Target: Helix-turn-helix domain-containing protein from Actinomycetota, possibly a single domain of it.

Target sequence: MARTAECAAPEGNQDCGEWMTVIEMQEYMRASRNKAYDLIWSGEIDSYRLGRKLLVSRSSVDAYIESRSGRK

Starting binder: SPEAARTAAINKVMKRRIVSVVDEMVAAGELDKPKGGGGKYTFKERAESAIFNMLDDPNTTADEVVDFFDDQGFKKLARRLRRAAREAKAAVS

Folding the sequences together gives this model.
């Protein structure tokens, strides 16, 4: 119970970069624009629409990178 | 830099144009069906979010936006965006 509520919304990092632009995602992953949008639109990377902006979850990108780093 | 300011001005004109372009395509039923969609986003949502995200960056040119959609398989959208980019460049010149 307690860990679920606290783990779901650690506010300490939200203003620092939990949500990044697709350009920031590309720089962060060193990925092409095409690759970044492929990942977003396939659902492999979590994204959110804020009006007409598309923001990308840093946590989701980290999880994606981690799932690939030890195997391929 | 002067080049980044020109790009931003062109991109601003394009952003105004694109809302009507996407709406016109949806109304006419002239939608692209590119591969790779996970079903989370409609054609309109994918087009508008990608266009606005790219055009908000002064280092991304209108021609790069057109090329992106062409590469992604949005051939009809890319054709209309190429015309809009040409018009935006003329308007800023």

Every structure and effect on binding here is a computational prediction, not a measurement.

## G37M

Problem: I'm worried G37M might wreck binding. Should I be?

Solution: Yes, binding is predicted to worsen. The binder's loop residue Gly37 only grazes target Trp41, and with methionine the mutant has no reliable placement. The loop may need glycine's flexibility.

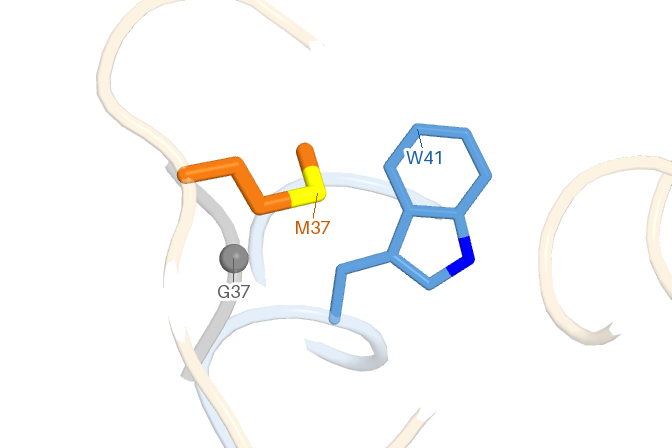
G37M near target Trp41, with old side chains gray, new ones orange and target residues blue. Throughout, dashed lines are the polar contacts of just the one model drawn; the discussion ignores those that don't recur across predictions.

## S49E and N53I

Problem: Is S49E with N53I beneficial, detrimental or neutral?

Solution: Strongly detrimental, by prediction. In binder helix 2, Ser49 rests against target Leu54 and Asn53 hydrogen-bonds to that leucine's backbone. The mutant cannot be docked confidently. Glutamate may crowd the site, and isoleucine's side chain cannot hydrogen-bond, but their effects are not separated.

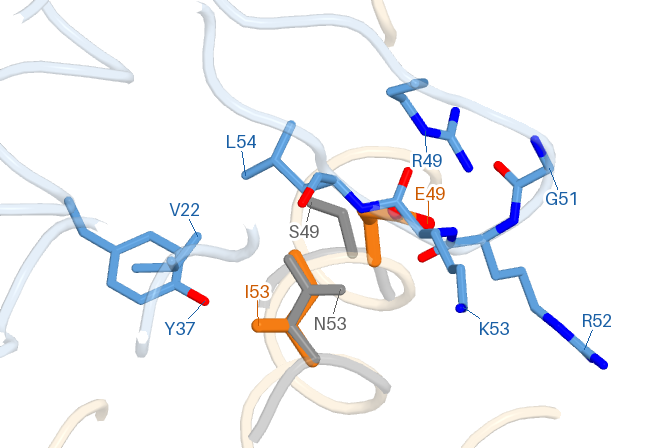
S49E and N53I near target Tyr37, Arg52 and Leu54.

## R46K

Problem: Is R46K likely to strengthen binding?

Solution: No, it is probably neutral. Lysine lies against target Trp41 as arginine does, so either long, positive side chain seems to suit this helix 2 position. Binder Gln72 loses its hydrogen bond to target Asn34 at no evident cost. The parent sequence stays.

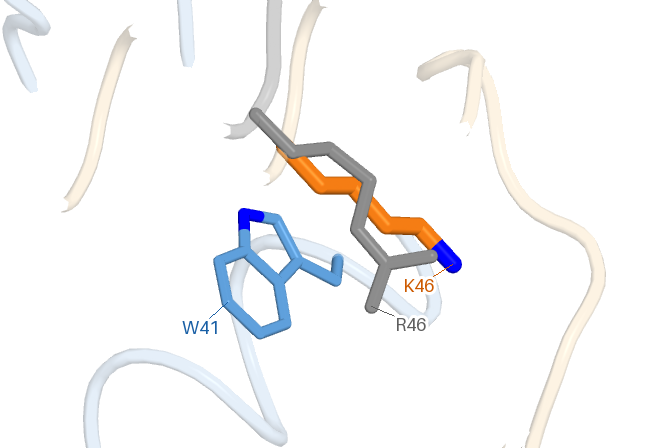
R46K beside target Trp41.

## N53Y and Q72Y

Problem: Should I worry about N53Y with Q72Y?

Solution: Yes, predicted binding weakens. Binder Tyr53 trades the hydrogen bond to target Leu54's backbone for contact with Val22. In helix 3, Tyr72 keeps glutamine's hydrogen bond to target Asp38 and contact with Trp41, but only packs against Asn34 instead of hydrogen-bonding to it. Binder Glu45's salt bridge to target Arg49 also goes, as does binder Asp57's contact with target Ile23. The rings may shift the fit.

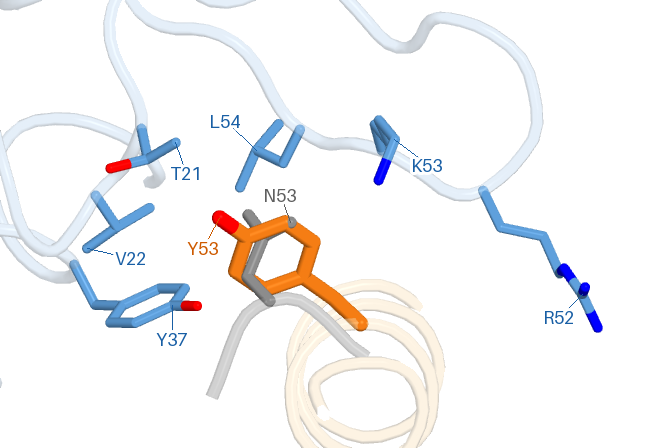
N53Y near target Val22, Tyr37 and Leu54.

## N53T

Problem: Which label fits N53T: beneficial, detrimental or neutral?

Solution: Detrimental, in the prediction. No dependable binding arrangement emerges. Threonine is polar but shorter and branched, so it may miss the target Leu54 backbone that binder Asn53 reaches.

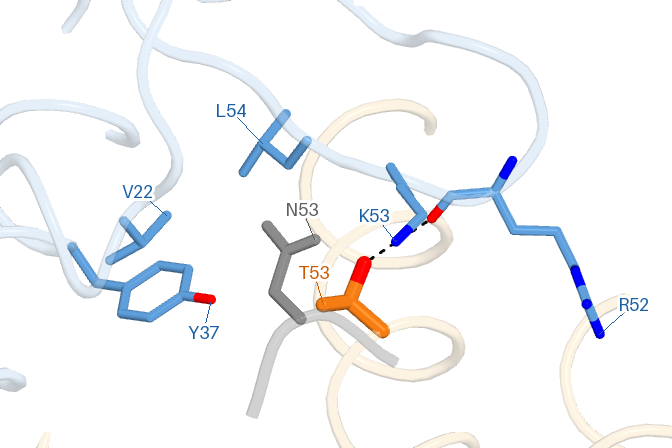
N53T near target Tyr37 and Leu54.

## Y41R and R46F

Problem: Are Y41R and R46F likely to tighten binding?

Solution: No, the pair is probably neutral. In the binder's loop, Arg41 keeps tyrosine's hydrogen bond to target Ser47 but loses its packing against Trp41 and Arg49. Binder Phe46 extends its position's reach from target Trp41 to Tyr37 and Ile40. Elsewhere, binder Pro34 and Phe43 meet Trp41, while binder Glu45 loses its salt bridge. Gains and losses appear to cancel, and neither change is kept.

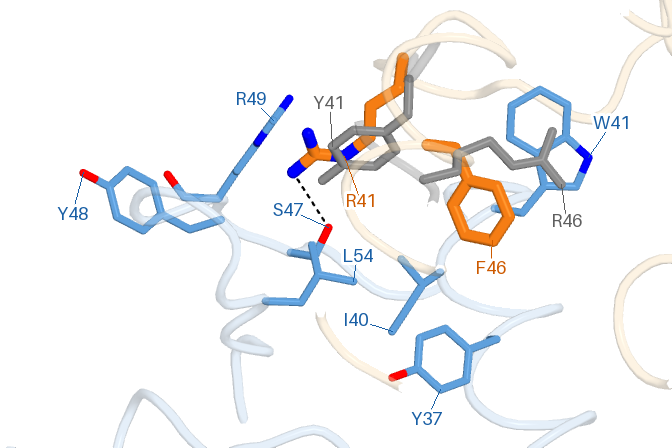
Y41R and R46F around target Tyr37, Trp41 and Arg49.

## F68Q

Problem: I'm worried F68Q might ruin binding. Should I be?

Solution: Yes, a large loss is predicted. From binder helix 3, Phe68 sits against target Arg33, Asn34, Tyr37 and Trp41. With glutamine the docking is uncertain, plausibly because a flexible polar chain cannot replace a flat, nonpolar ring beside two aromatics.

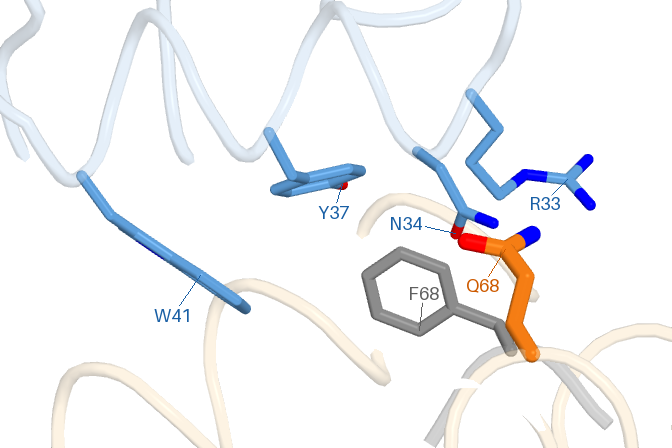
F68Q among target Arg33, Asn34, Tyr37 and Trp41.

## G36L and F68T

Problem: Choose one label for G36L with F68T: beneficial, detrimental or neutral.

Solution: Detrimental, with a steep predicted drop. The mutant finds no convincing fit. Binder Gly36, in the loop, has no lasting target contact, whereas threonine removes the well-packed Phe68 ring. That loss is the likelier cause, though leucine could also restrict the loop.

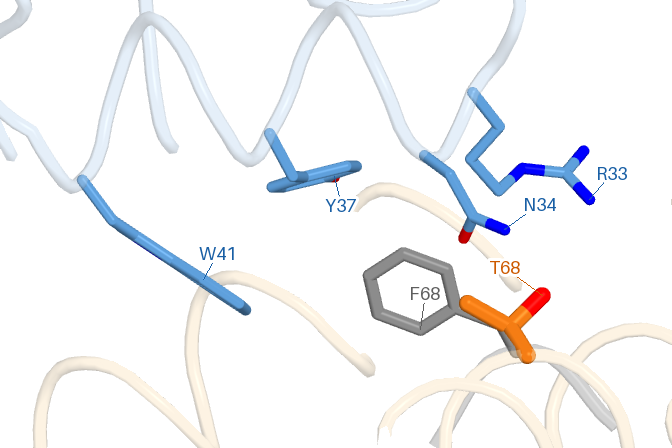
F68T near target Tyr37 and Trp41.

## T7I

Problem: Is T7I likely to strengthen binding?

Solution: No, it is probably neutral. Neither residue at this binder helix 1 position steadily touches the target, so the extra hydrophobicity has no apparent partner. Thr7 stays.

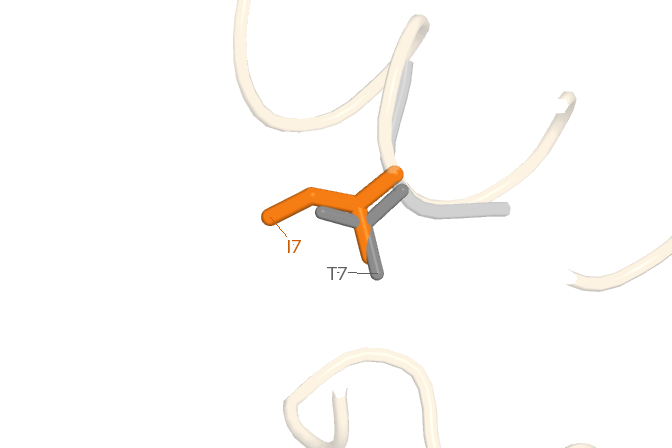
T7I, with no target residue close enough to draw.

## G38E and F68N

Problem: Should I fear for binding with G38E and F68N?

Solution: Yes, it is expected to worsen. The main chain of binder loop residue Gly38 hydrogen-bonds to that of target Trp41. Glutamate may disfavor that loop shape, while asparagine removes Phe68's aromatic packing. The mutant's position is unresolved, and either change could contribute.

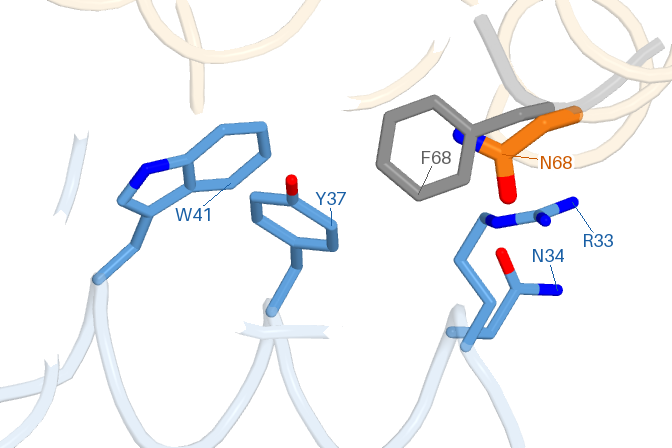
F68N near target Tyr37 and Trp41.

## E24R and Q72K

Problem: Is E24R with Q72K beneficial, detrimental or neutral?

Solution: Beneficial, by prediction. Binder Lys72 turns glutamine's hydrogen bond with target Asp38 into a salt bridge, hydrogen-bonds to Asn34's backbone, and lies along Asn34 and Trp41. Binder Lys40 gains a main-chain hydrogen bond with Trp41. Position 24, in helix 1, has no steady target contact before or after. The new charge pairing is a plausible explanation, but Q72K is not tested alone. Both changes enter the parent sequence.

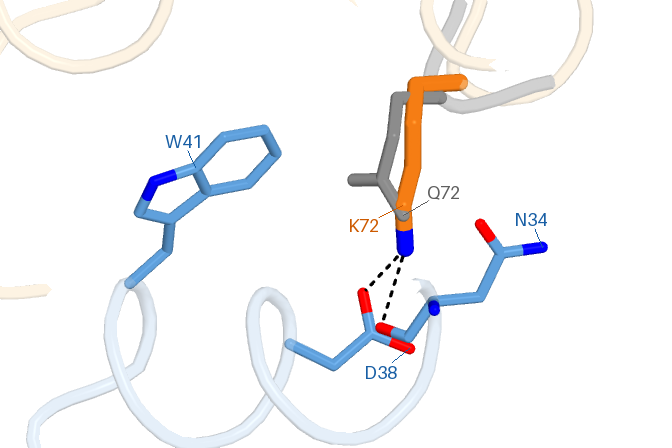
Q72K with target Asn34, Asp38 and Trp41.

## E48N and N53S

Problem: Are E48N and N53S likely to improve binding?

Solution: No, they probably weaken it greatly. In this parent sequence, helix 2 residues Glu48 and Asn53 only brush target Arg52 and Tyr37, respectively, yet the mutant has no trustworthy placement. Such light contacts explain little, though losing a negative charge near arginine may matter.

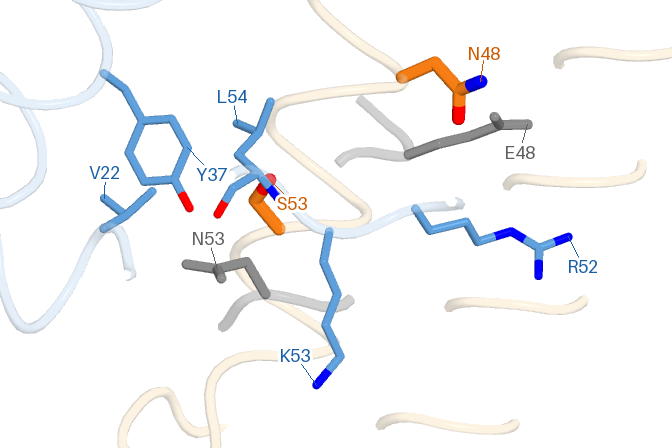
E48N and N53S near target Tyr37 and Arg52.

## L55A

Problem: I'm worried L55A might wreck binding. Should I be?

Solution: No, it is predicted to enhance it. Neither leucine nor alanine at this helix 2 position keeps contact with the target. However, binder Asp23 gains a salt bridge to target Arg52, and binder Ser49 gains hydrogen bonds to target Arg49 and Arg52's backbone. The smaller side chain may let the binder's helices settle differently. L55A joins the parent sequence.

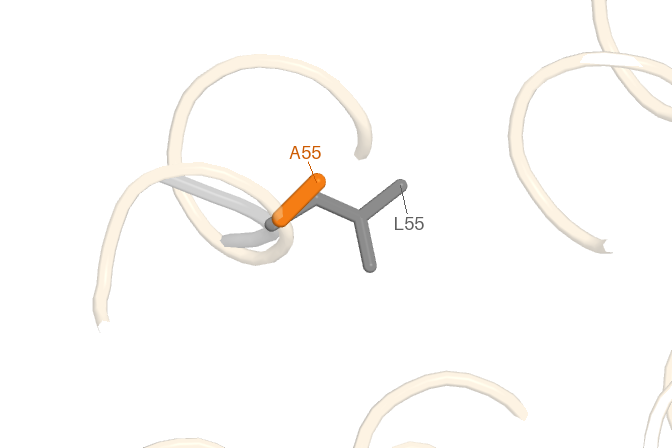
L55A, with no target residue near enough to show.

## F52N

Problem: Which label suits F52N: beneficial, detrimental or neutral?

Solution: Detrimental, as modelled. Phe52, in binder helix 2, lies against target Arg52 and Lys53, whose long side chains suit an aromatic face. Asparagine offers a hydrogen bond to Arg52 instead. Binder Asp23 and Glu48 lose salt bridges to target Arg52 and Arg49, respectively, and binder Ser49 loses its bond to Arg49. The ring may support this polar network.

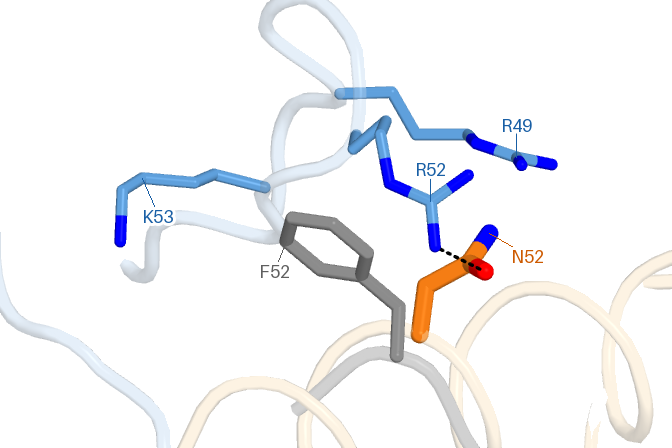
F52N with target Arg49, Arg52 and Lys53.

## E45D and K72R

Problem: Is E45D with K72R likely to strengthen binding?

Solution: No, it probably weakens it sharply. In helix 2, binder Asp45 keeps glutamate's packing and salt bridge with target Arg49. Binder Arg72 still pairs with target Asp38 but loses lysine's contacts with Asn34 and Trp41. Binder Lys40's bond to Trp41 disappears, along with both Ser49 hydrogen bonds. Shape seems to matter beyond charge, though neither change is isolated.

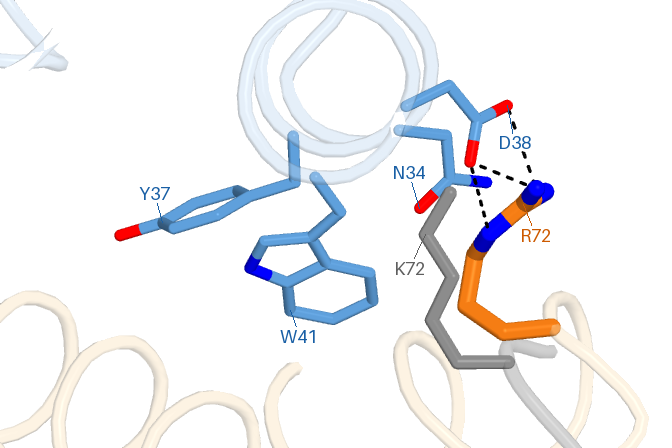
K72R near target Asn34, Asp38 and Trp41.

## K40N and N53S

Problem: Should I be concerned about K40N with N53S?

Solution: Yes, binding is predicted to fall a long way. In the parent sequence, binder loop residue Lys40 hydrogen-bonds to the backbones of target Trp41 and Ser47, and binder Asn53 now bonds to target Tyr37. The mutant's docking is unreliable. Shorter side chains may fail to reach their partners, but the blame cannot be divided.

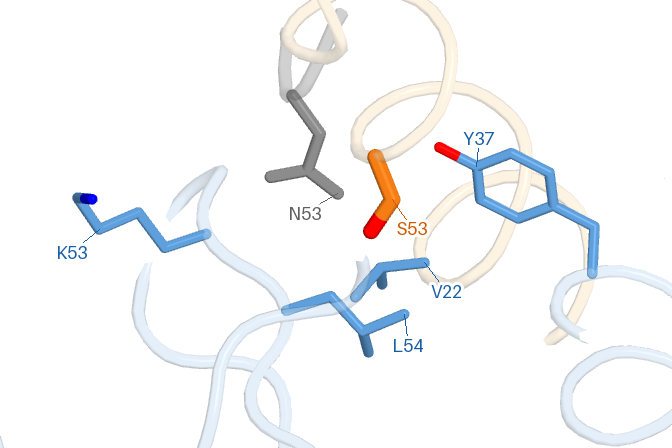
N53S near target Tyr37 and Leu54.

## Y41S

Problem: Choose a label for Y41S: beneficial, detrimental or neutral.

Solution: Heavily detrimental, by prediction. Binder Tyr41 nestles against target Ile40, Trp41, Arg49 and Leu54 and hydrogen-bonds to Ser47. Serine keeps a hydroxyl but yields no credible complex. Size and reach likely matter, which also fits the tolerance of long arginine alongside R46F.

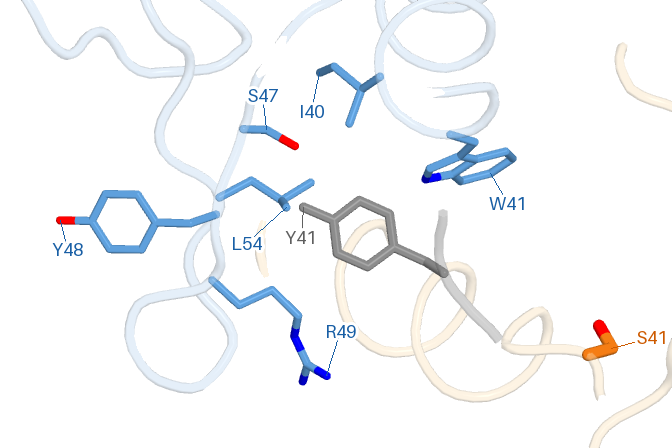
Y41S near target Ile40, Trp41, Ser47, Arg49 and Leu54.

## R46K and F52D

Problem: Are R46K and F52D likely to strengthen binding?

Solution: No, they probably weaken it badly. Binder Lys46 preserves contact with target Trp41, which binder Phe74 also meets. Binder Asp52 touches and salt-bridges target Arg52 but gives up Lys53, and binder Ser49 loses its bond to target Arg49. Since R46K alone is neutral in an earlier parent sequence, losing the ring is the likelier cause.

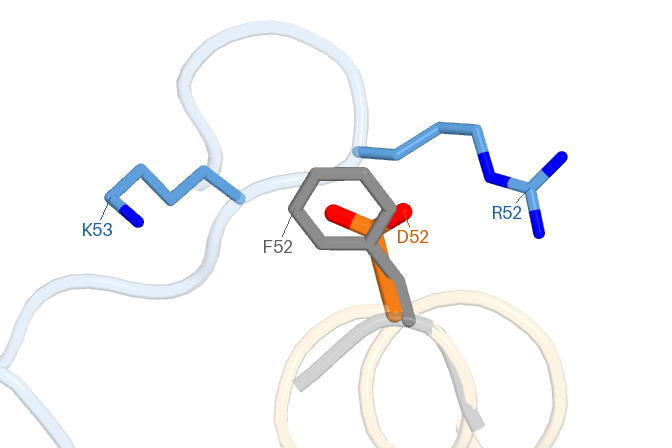
F52D beside target Arg52 and Lys53.

## What the target wants

The best design carries E24R, L55A and Q72K, and is predicted to bind far better than the start, with a confidently modelled interface.

Final binder: SPEAARTAAINKVMKRRIVSVVDRMVAAGELDKPKGGGGKYTFKERAESAIFNMADDPNTTADEVVDFFDDKGFKKLARRLRRAAREAKAAVS

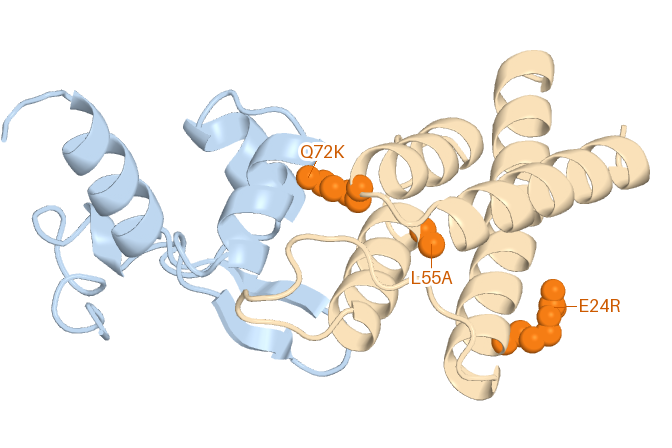
The final complex, with the target pale blue, the binder pale orange and changed side chains as orange spheres.

The predictions favor three aromatic anchors on the binder: Phe68 against target Tyr37 and Trp41, Tyr41 between target Trp41 and Arg49, and Phe52 against target Arg52 and Lys53. Around them, they favor complementary charges, with binder Lys72 facing target Asp38, Glu45 and Glu48 facing target Arg49, and Asp23 facing target Arg52. Binder Lys40, Ser49 and Asn53 supply hydrogen bonds, and every mutant replacing Asn53 fares worse. Binder position 46 accepts arginine or lysine, while position 55 prefers alanine to leucine.

The predictions argue against swapping the anchors for small polar residues, adding bulk at the loop's Gly37, or assuming that a retained or added salt bridge makes up for lost packing.